Swapping side chains on a minibinder for an ArsR/SmtB regulator

The target was a bacterial transcription factor of the ArsR/SmtB metalloregulator family. Its site was mostly helical, a stretch of hydrophobic side chains with charged and polar ones alongside.

Target sequence: MDTFAALAVPTRRNIAELLARRGQLSATDICERFDVTPSAISQHLKVLLDARLVTVERRAQQRIYELNPEAIHELADWAAQMSRRFDRMEDVMKQQQEDT

Starting minibinder, 87 residues: SLRNRLLAQALRLLSAFDDAAEEFRQKAGEEVFQTAKKVIGADTEEGSKAFLKSLTPKQRKEFEKFNKKGAKLLAKLVKKLEEVFAA

Backbone model:
Amino acid sequence: MDTFAALAVPTRRNIAELLARRGQLSATDICERFDVTPSAISQHLKVLLDARLVTVERRAQQRIYELNPEAIHELADWAAQMSRRFDRMEDVMKQQQEDT
Amino acid sequence: SLRNRLLAQALRLLSAFDDAAEEFRQKAGEEVFQTAKKVIGADTEEGSKAFLKSLTPKQRKEFEKFNKKGAKLLAKLVKKLEEVFAA
């Protein structure tokens, strides 16, 4: 699950949340919101880009970042699968208690 | 916008799920955590039963807590993402 492992780091989750709220932001816009170096923000954005969680578009002399719509659909599919798996595990635990 | 707010809420639910998983990892240990990931991913009754039998009482209690909390958070996440797509 490389895509959502990238969101296990709090700063990257917070960047994703910011993009969700604002839509499209430059790297500069993102840097202004976090108490870390621009180099660190750049590296976080590279990880999100490589994981296909964000897309980047060059507009003039800026790079504009946005959440990848396909990643949101993939998150929904993942969440539905995981919800069913956690429910099945709970059923197994209940069955095991009854088999005591 | 409404859609943007709903998506941010969905990402907060994902973050809460990740925090619950991290708490389980910290309390049960890395090896048990990685085994749980494999077993949940494989999603078989036999693998799940074997995993549960392999746990100490303490590890079992921590896993039950995690699974219950995770199930609730994932259900909320699914519902929230449906709202995002409807918006």

All structures and binding effects here were predicted, not measured. Each round applied swaps to the current lead, initially the starting design. Swapped residues always belonged to the binder, and the partners they touched to the target.

Round 1 tried Asn67His and Ala71Arg in the fourth helix. Asn67 had hydrogen-bonded to the backbone of target Phe86 and lain against Phe86, Met89 and Met93, while Ala71 grazed Phe86 and Asp87. Predicted binding held level. His67 kept the old contacts, both new residues reached Glu90, and Arg71 formed a salt bridge with Asp87, but these additions brought no evident benefit.

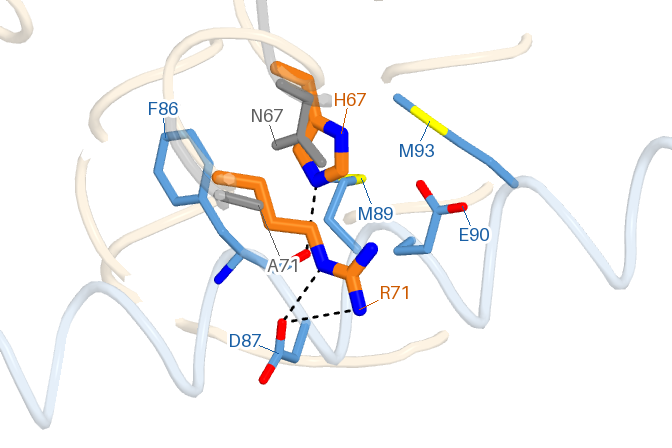
Asn67His and Ala71Arg beside target Phe86, Asp87 and Glu90, with old side chains gray, new ones orange and target residues blue. In every panel, a dashed line is a polar contact in that particular model; only those that persist from model to model count as bonds in the text.

Round 2 paired Asn4Val in the first helix with Ser48Tyr in the third. Asn4 had rested on target Ala20 and Arg21, and Ser48 on Met89 and Val92. The result was a predicted loss. Tyr48 added Arg88, but Val4 only skimmed Arg21, binder Ala8 left that arginine, and binder Asp19 lost its salt bridge to target Arg13. A loosened first helix may have been the cost.

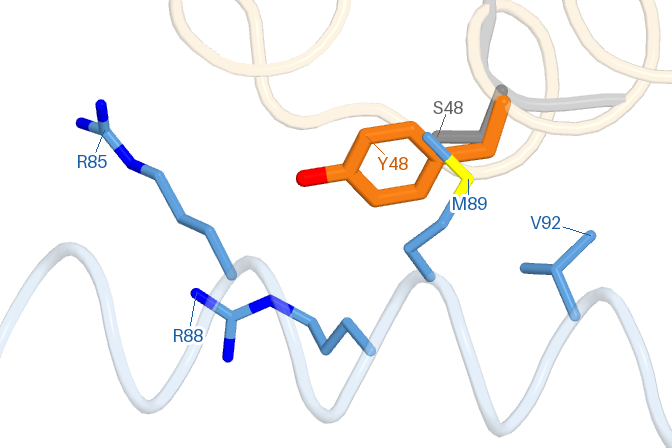
Ser48Tyr near target Arg88, Met89 and Val92, with the old binder laid onto the new pose.

Round 3 made Glu45Asn and Lys53His in the third helix, where Glu45 had brushed target Val92 and Gln95, and Lys53 had brushed Gln96. The prediction hardly moved. Both replacements also stayed at the fringe, probably too loosely engaged to matter.

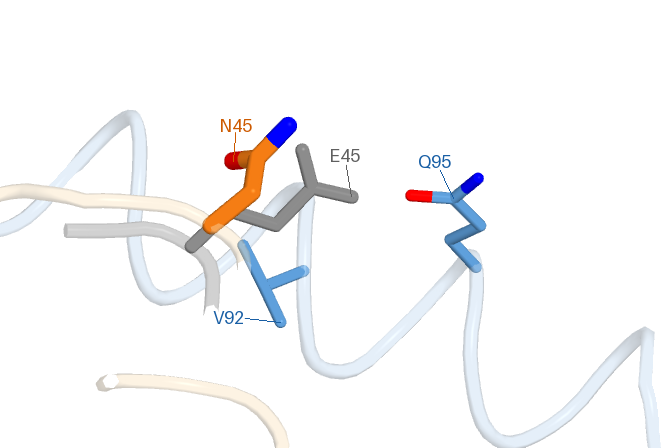
Glu45Asn with target Val92 and Gln95.

In round 4 came Asp43Glu, in a loop, and Ala75Gln, in the fourth helix. Asp43 had lain against target Arg85 and formed a salt bridge with Arg88, while Ala75 scarcely reached Ser83. Modelled binding stayed about the same. Glu43 moved the bridge to Arg85, apparently an even trade, and Gln75 hydrogen-bonded to Asp87.

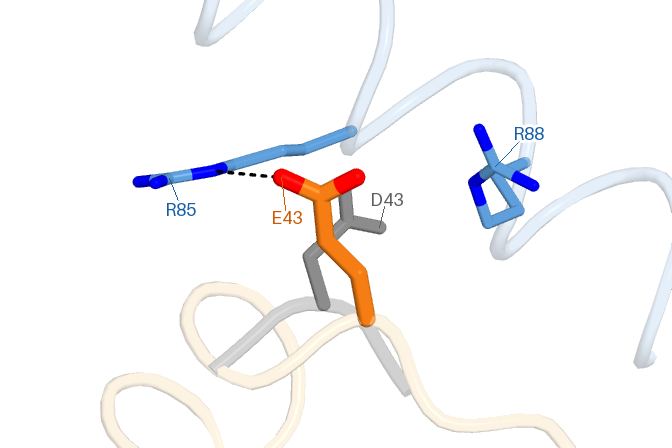
Asp43Glu with target Arg85 and Arg88.

Round 5 combined Lys53Leu, at the edge of target Gln96, with Glu64Phe, where the fourth helix rested on Met93. Neither a gain nor a loss was predicted. Leu53 and Phe64 found no new partners, so their added hydrophobic surface probably had little to cover.

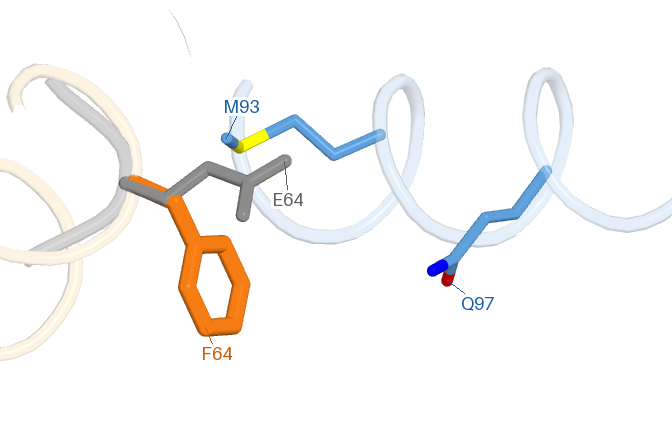
Glu64Phe near target Met93 and Gln97.

Round 6 introduced Glu45Leu and Leu77Pro. Glu45 had only skirted target Val92 and Gln95, whereas Leu77 sat against Ala79. A predicted loss followed. Leu45 settled onto Val92, but Pro77 made no lasting contact, binder Leu14 left target Trp78, and binder Asp19 lost its bridge. Proline lacks the backbone hydrogen that a helix needs and plausibly disturbed the fourth helix, though it was not tested alone.

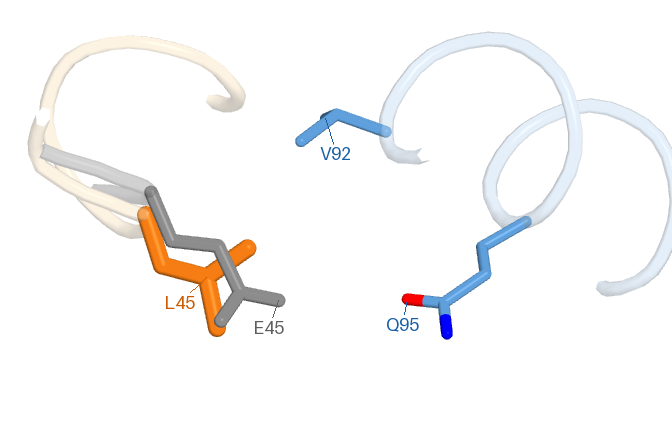
Glu45Leu beside target Val92 and Gln95.

Round 7 tested Lys49Asn and Ala75Leu. From the third helix, Lys49 had lightly touched target Val92, Gln95 and Gln96, as Ala75 had Ser83. Computed binding was essentially unchanged. Leu75 remained peripheral, and Asn49 hydrogen-bonded to Gln96. Such bonds compete with water, which may explain the lack of benefit.

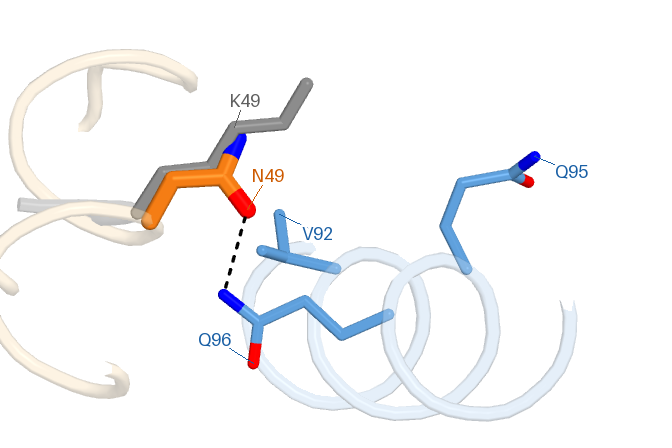
Lys49Asn with target Val92, Gln95 and Gln96.

The swaps in round 8 were Leu52Gly and Ala71Val. Leu52, in the third helix, had covered target Met89, Met93 and Gln96, and Ala71 had grazed Phe86 and Asp87. The pair came out even in predicted binding. Gly52 gave up most of that contact, while Val71 met Phe86 and Glu90 and binder Arg60 reached target Met93, perhaps in compensation.

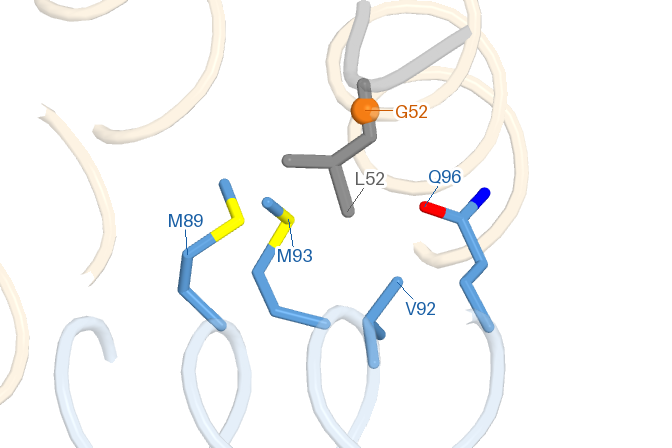
Leu52Gly near target Met89, Met93 and Gln96.

Round 9 joined Asn67His to Ala71Ser. Asn67 had contacted target Phe86, Met89 and Met93, with Ala71 just reaching Phe86 and Asp87. No real change was predicted, so the starting design remained the current lead. His67 again added Glu90 and Ser71 only skimmed Phe86, leaving a largely similar patch.

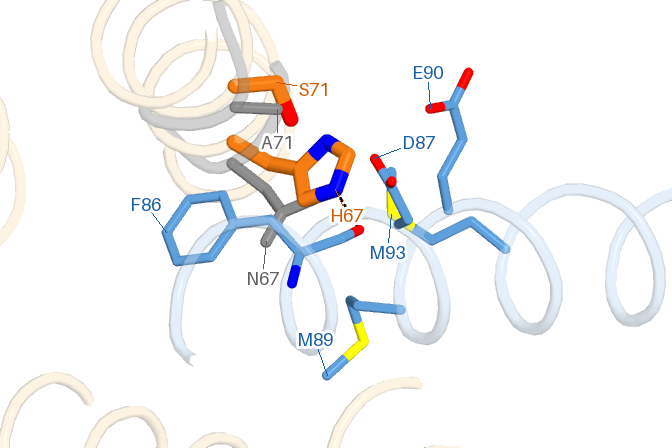
Asn67His and Ala71Ser with target Phe86, Asp87 and Glu90.

Round 10 put Asp18Met with Asn67His. Asp18, in the first helix, had made only glancing contact with target Leu7, Ala8 and Arg13, while Asn67 lay on Phe86, Met89 and Met93. The predicted gain was large, and both swaps entered the current lead. Met18 nestled against target Phe4, Leu7 and Arg13, His67 added Glu90, and binder Ala71 closed onto target Phe86. Methionine likely suited the hydrophobic patch better than a charged aspartate. The neutral rounds with His67 pointed toward position 18, but neither swap was tested alone.

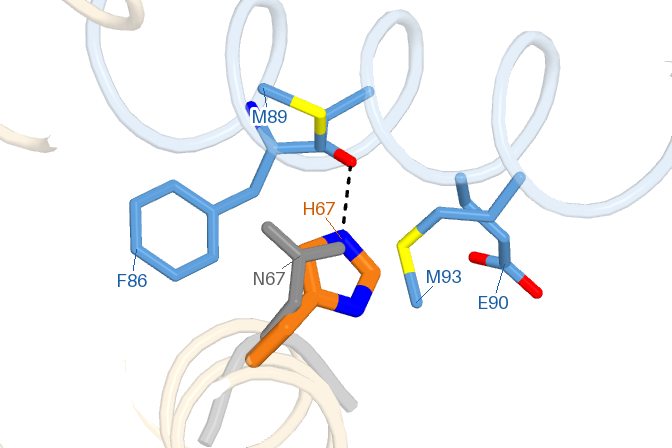
Asn67His among target Phe86, Met89, Glu90 and Met93.

Round 11 made Lys49Leu and Arg60Leu. Lys49 had hovered by target Val92, Gln95 and Gln96, and Arg60, in the fourth helix, had hydrogen-bonded to Gln96. Predicted binding roughly matched the current lead. Leu49 leaned on Val92 and Leu60 lost steady contact, so the hydrogen bond seemed dispensable or easily offset.

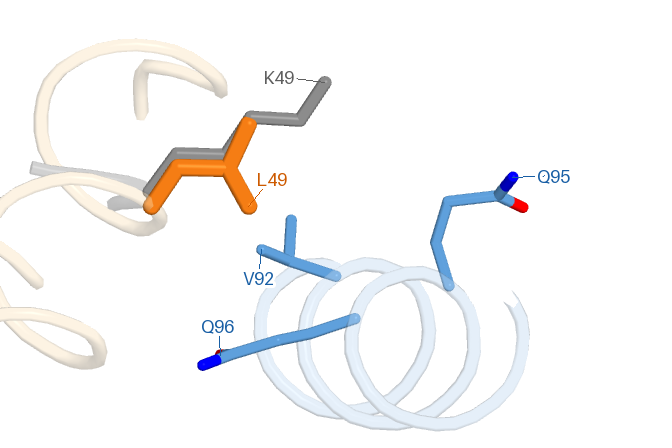
Lys49Leu beside target Val92, Gln95 and Gln96.

Round 12 tried Asn4Tyr and Lys53Thr, where Asn4 had rested on target Arg21 and Lys53 had brushed Gln96. This gave a predicted loss. Tyr4 spread over Ala20, Arg21 and Gly23, and Thr53 hydrogen-bonded to Gln96, so the contacts did not explain the result.

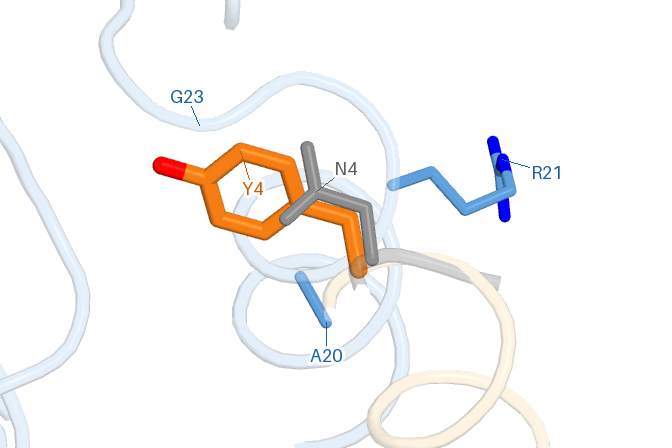
Asn4Tyr with target Ala20, Arg21 and Gly23.

Round 13 brought Ser15Phe in the first helix and Leu81Phe in the fourth. Ser15 had hydrogen-bonded to target Arg13, and Leu81 had lain on Leu75 and Ala76. A predicted gain carried both into the current lead. Phe15 lay against target Leu7 and Arg13, although binder Met18 left that arginine, and Phe81 added Ile72 and Ala79. The rings probably covered more hydrophobic surface, but their shares could not be separated.

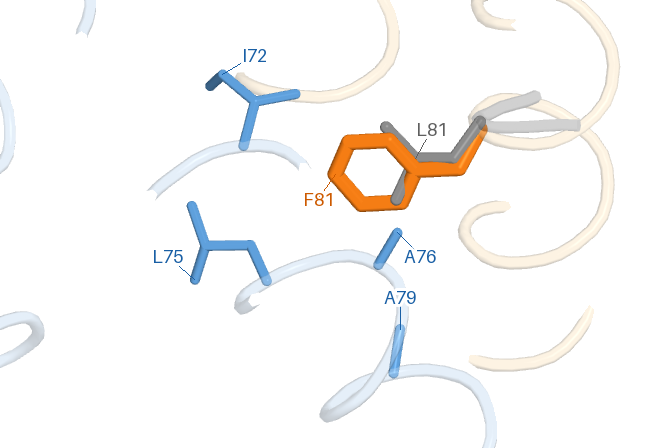
Leu81Phe among target Ile72, Leu75, Ala76 and Ala79.

Round 14 tested Phe15Tyr, where the ring touched target Leu7 and Arg13, and Lys49Arg, on the margin of Val92, Gln95 and Gln96. The prediction stayed flat. Tyr15 kept the ring contacts and hydrogen-bonded to the Arg13 backbone, while Arg49 remained marginal. Either ring seemed to serve.

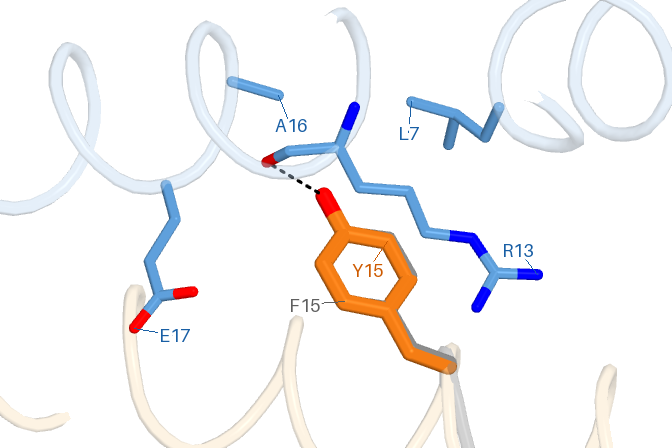
Phe15Tyr near target Leu7, Arg13, Ala16 and Glu17.

Round 15 applied Leu7Val and Phe15Glu to the first helix. Binder Leu7 had touched target Ala20, Leu67 and Ile72, and Phe15 had touched target Leu7 and Arg13. A large loss was predicted. Val7 retained only Ala20, and Glu15 kept Arg13 but left target Leu7 and sat near the like-charged Glu17. Binder Asn4 and Leu14 also lost contacts. Shorter reach and charge repulsion may both have contributed.

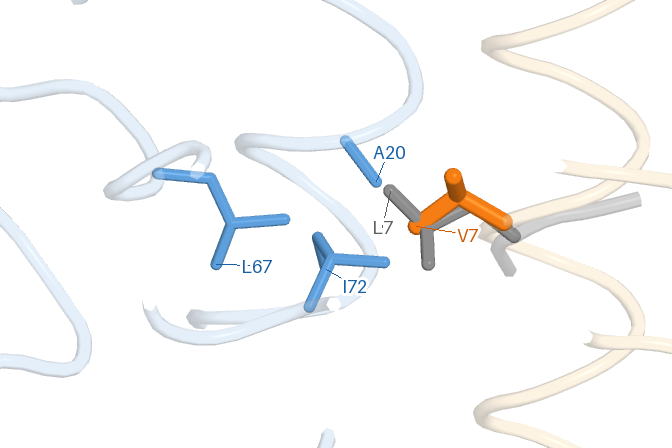
Binder Leu7Val with target Ala20, Leu67 and Ile72.

Round 16 paired Met18Tyr with Val78Ala. Met18 had rested on target Phe4 and Leu7, and Val78, in the fourth helix, on Ala79 and Ala80. Expected binding was little altered, and the current lead stood. Both replacements kept those partners and Tyr18 added Thr3, suggesting that position 18 could accommodate different bulky side chains.

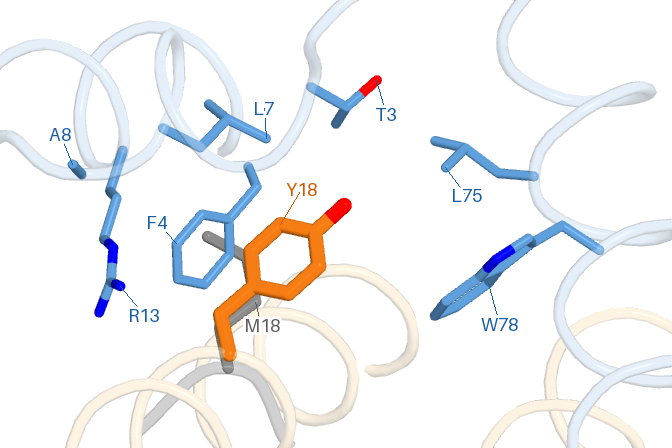
Met18Tyr beside target Thr3, Phe4 and Leu7.

The best design overall came from round 13. It carried Ser15Phe, Asp18Met, Asn67His and Leu81Phe, with a large predicted gain over the start and a confidently modelled interface.

Final sequence: SLRNRLLAQALRLLFAFMDAAEEFRQKAGEEVFQTAKKVIGADTEEGSKAFLKSLTPKQRKEFEKFHKKGAKLLAKLVKKFEEVFAA

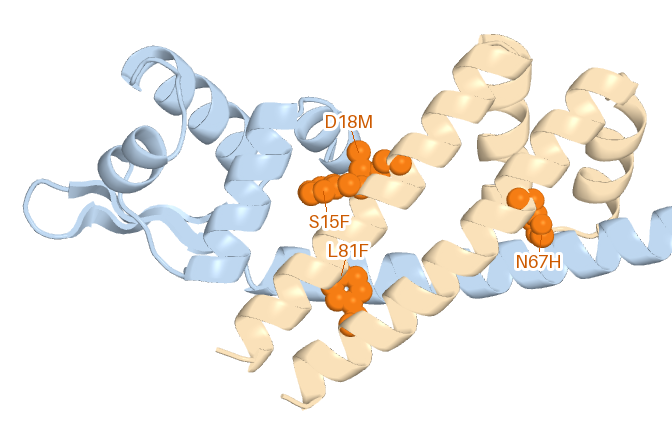
The whole final complex, with the target pale blue, the binder pale orange and side chains that differ from the start as orange spheres.

The predictions favored broad hydrophobic contact from the binder's first and fourth helices. In the first, that meant leucine at 7 reaching target Leu67 and Ile72, an aromatic ring at 15 over target Leu7 and Arg13, and methionine or tyrosine at 18 against target Phe4 and Leu7. In the fourth, the favored design placed phenylalanine at 81 among target Ile72, Leu75, Ala76 and Ala79, and histidine at 67, bonded to the Phe86 backbone as asparagine had been. Binder Leu14, Phe17 and Leu74 covered target Trp78 but were never varied.

Extra polar bonds or hydrophobic bulk around target Val92 to Gln96 brought no predicted gain. The changes to avoid, each seen only alongside another swap, were those that accompanied predicted losses: valine or tyrosine in place of binder Asn4, a shorter side chain at 7, a negative charge at 15 near target Glu17, and proline within the fourth helix.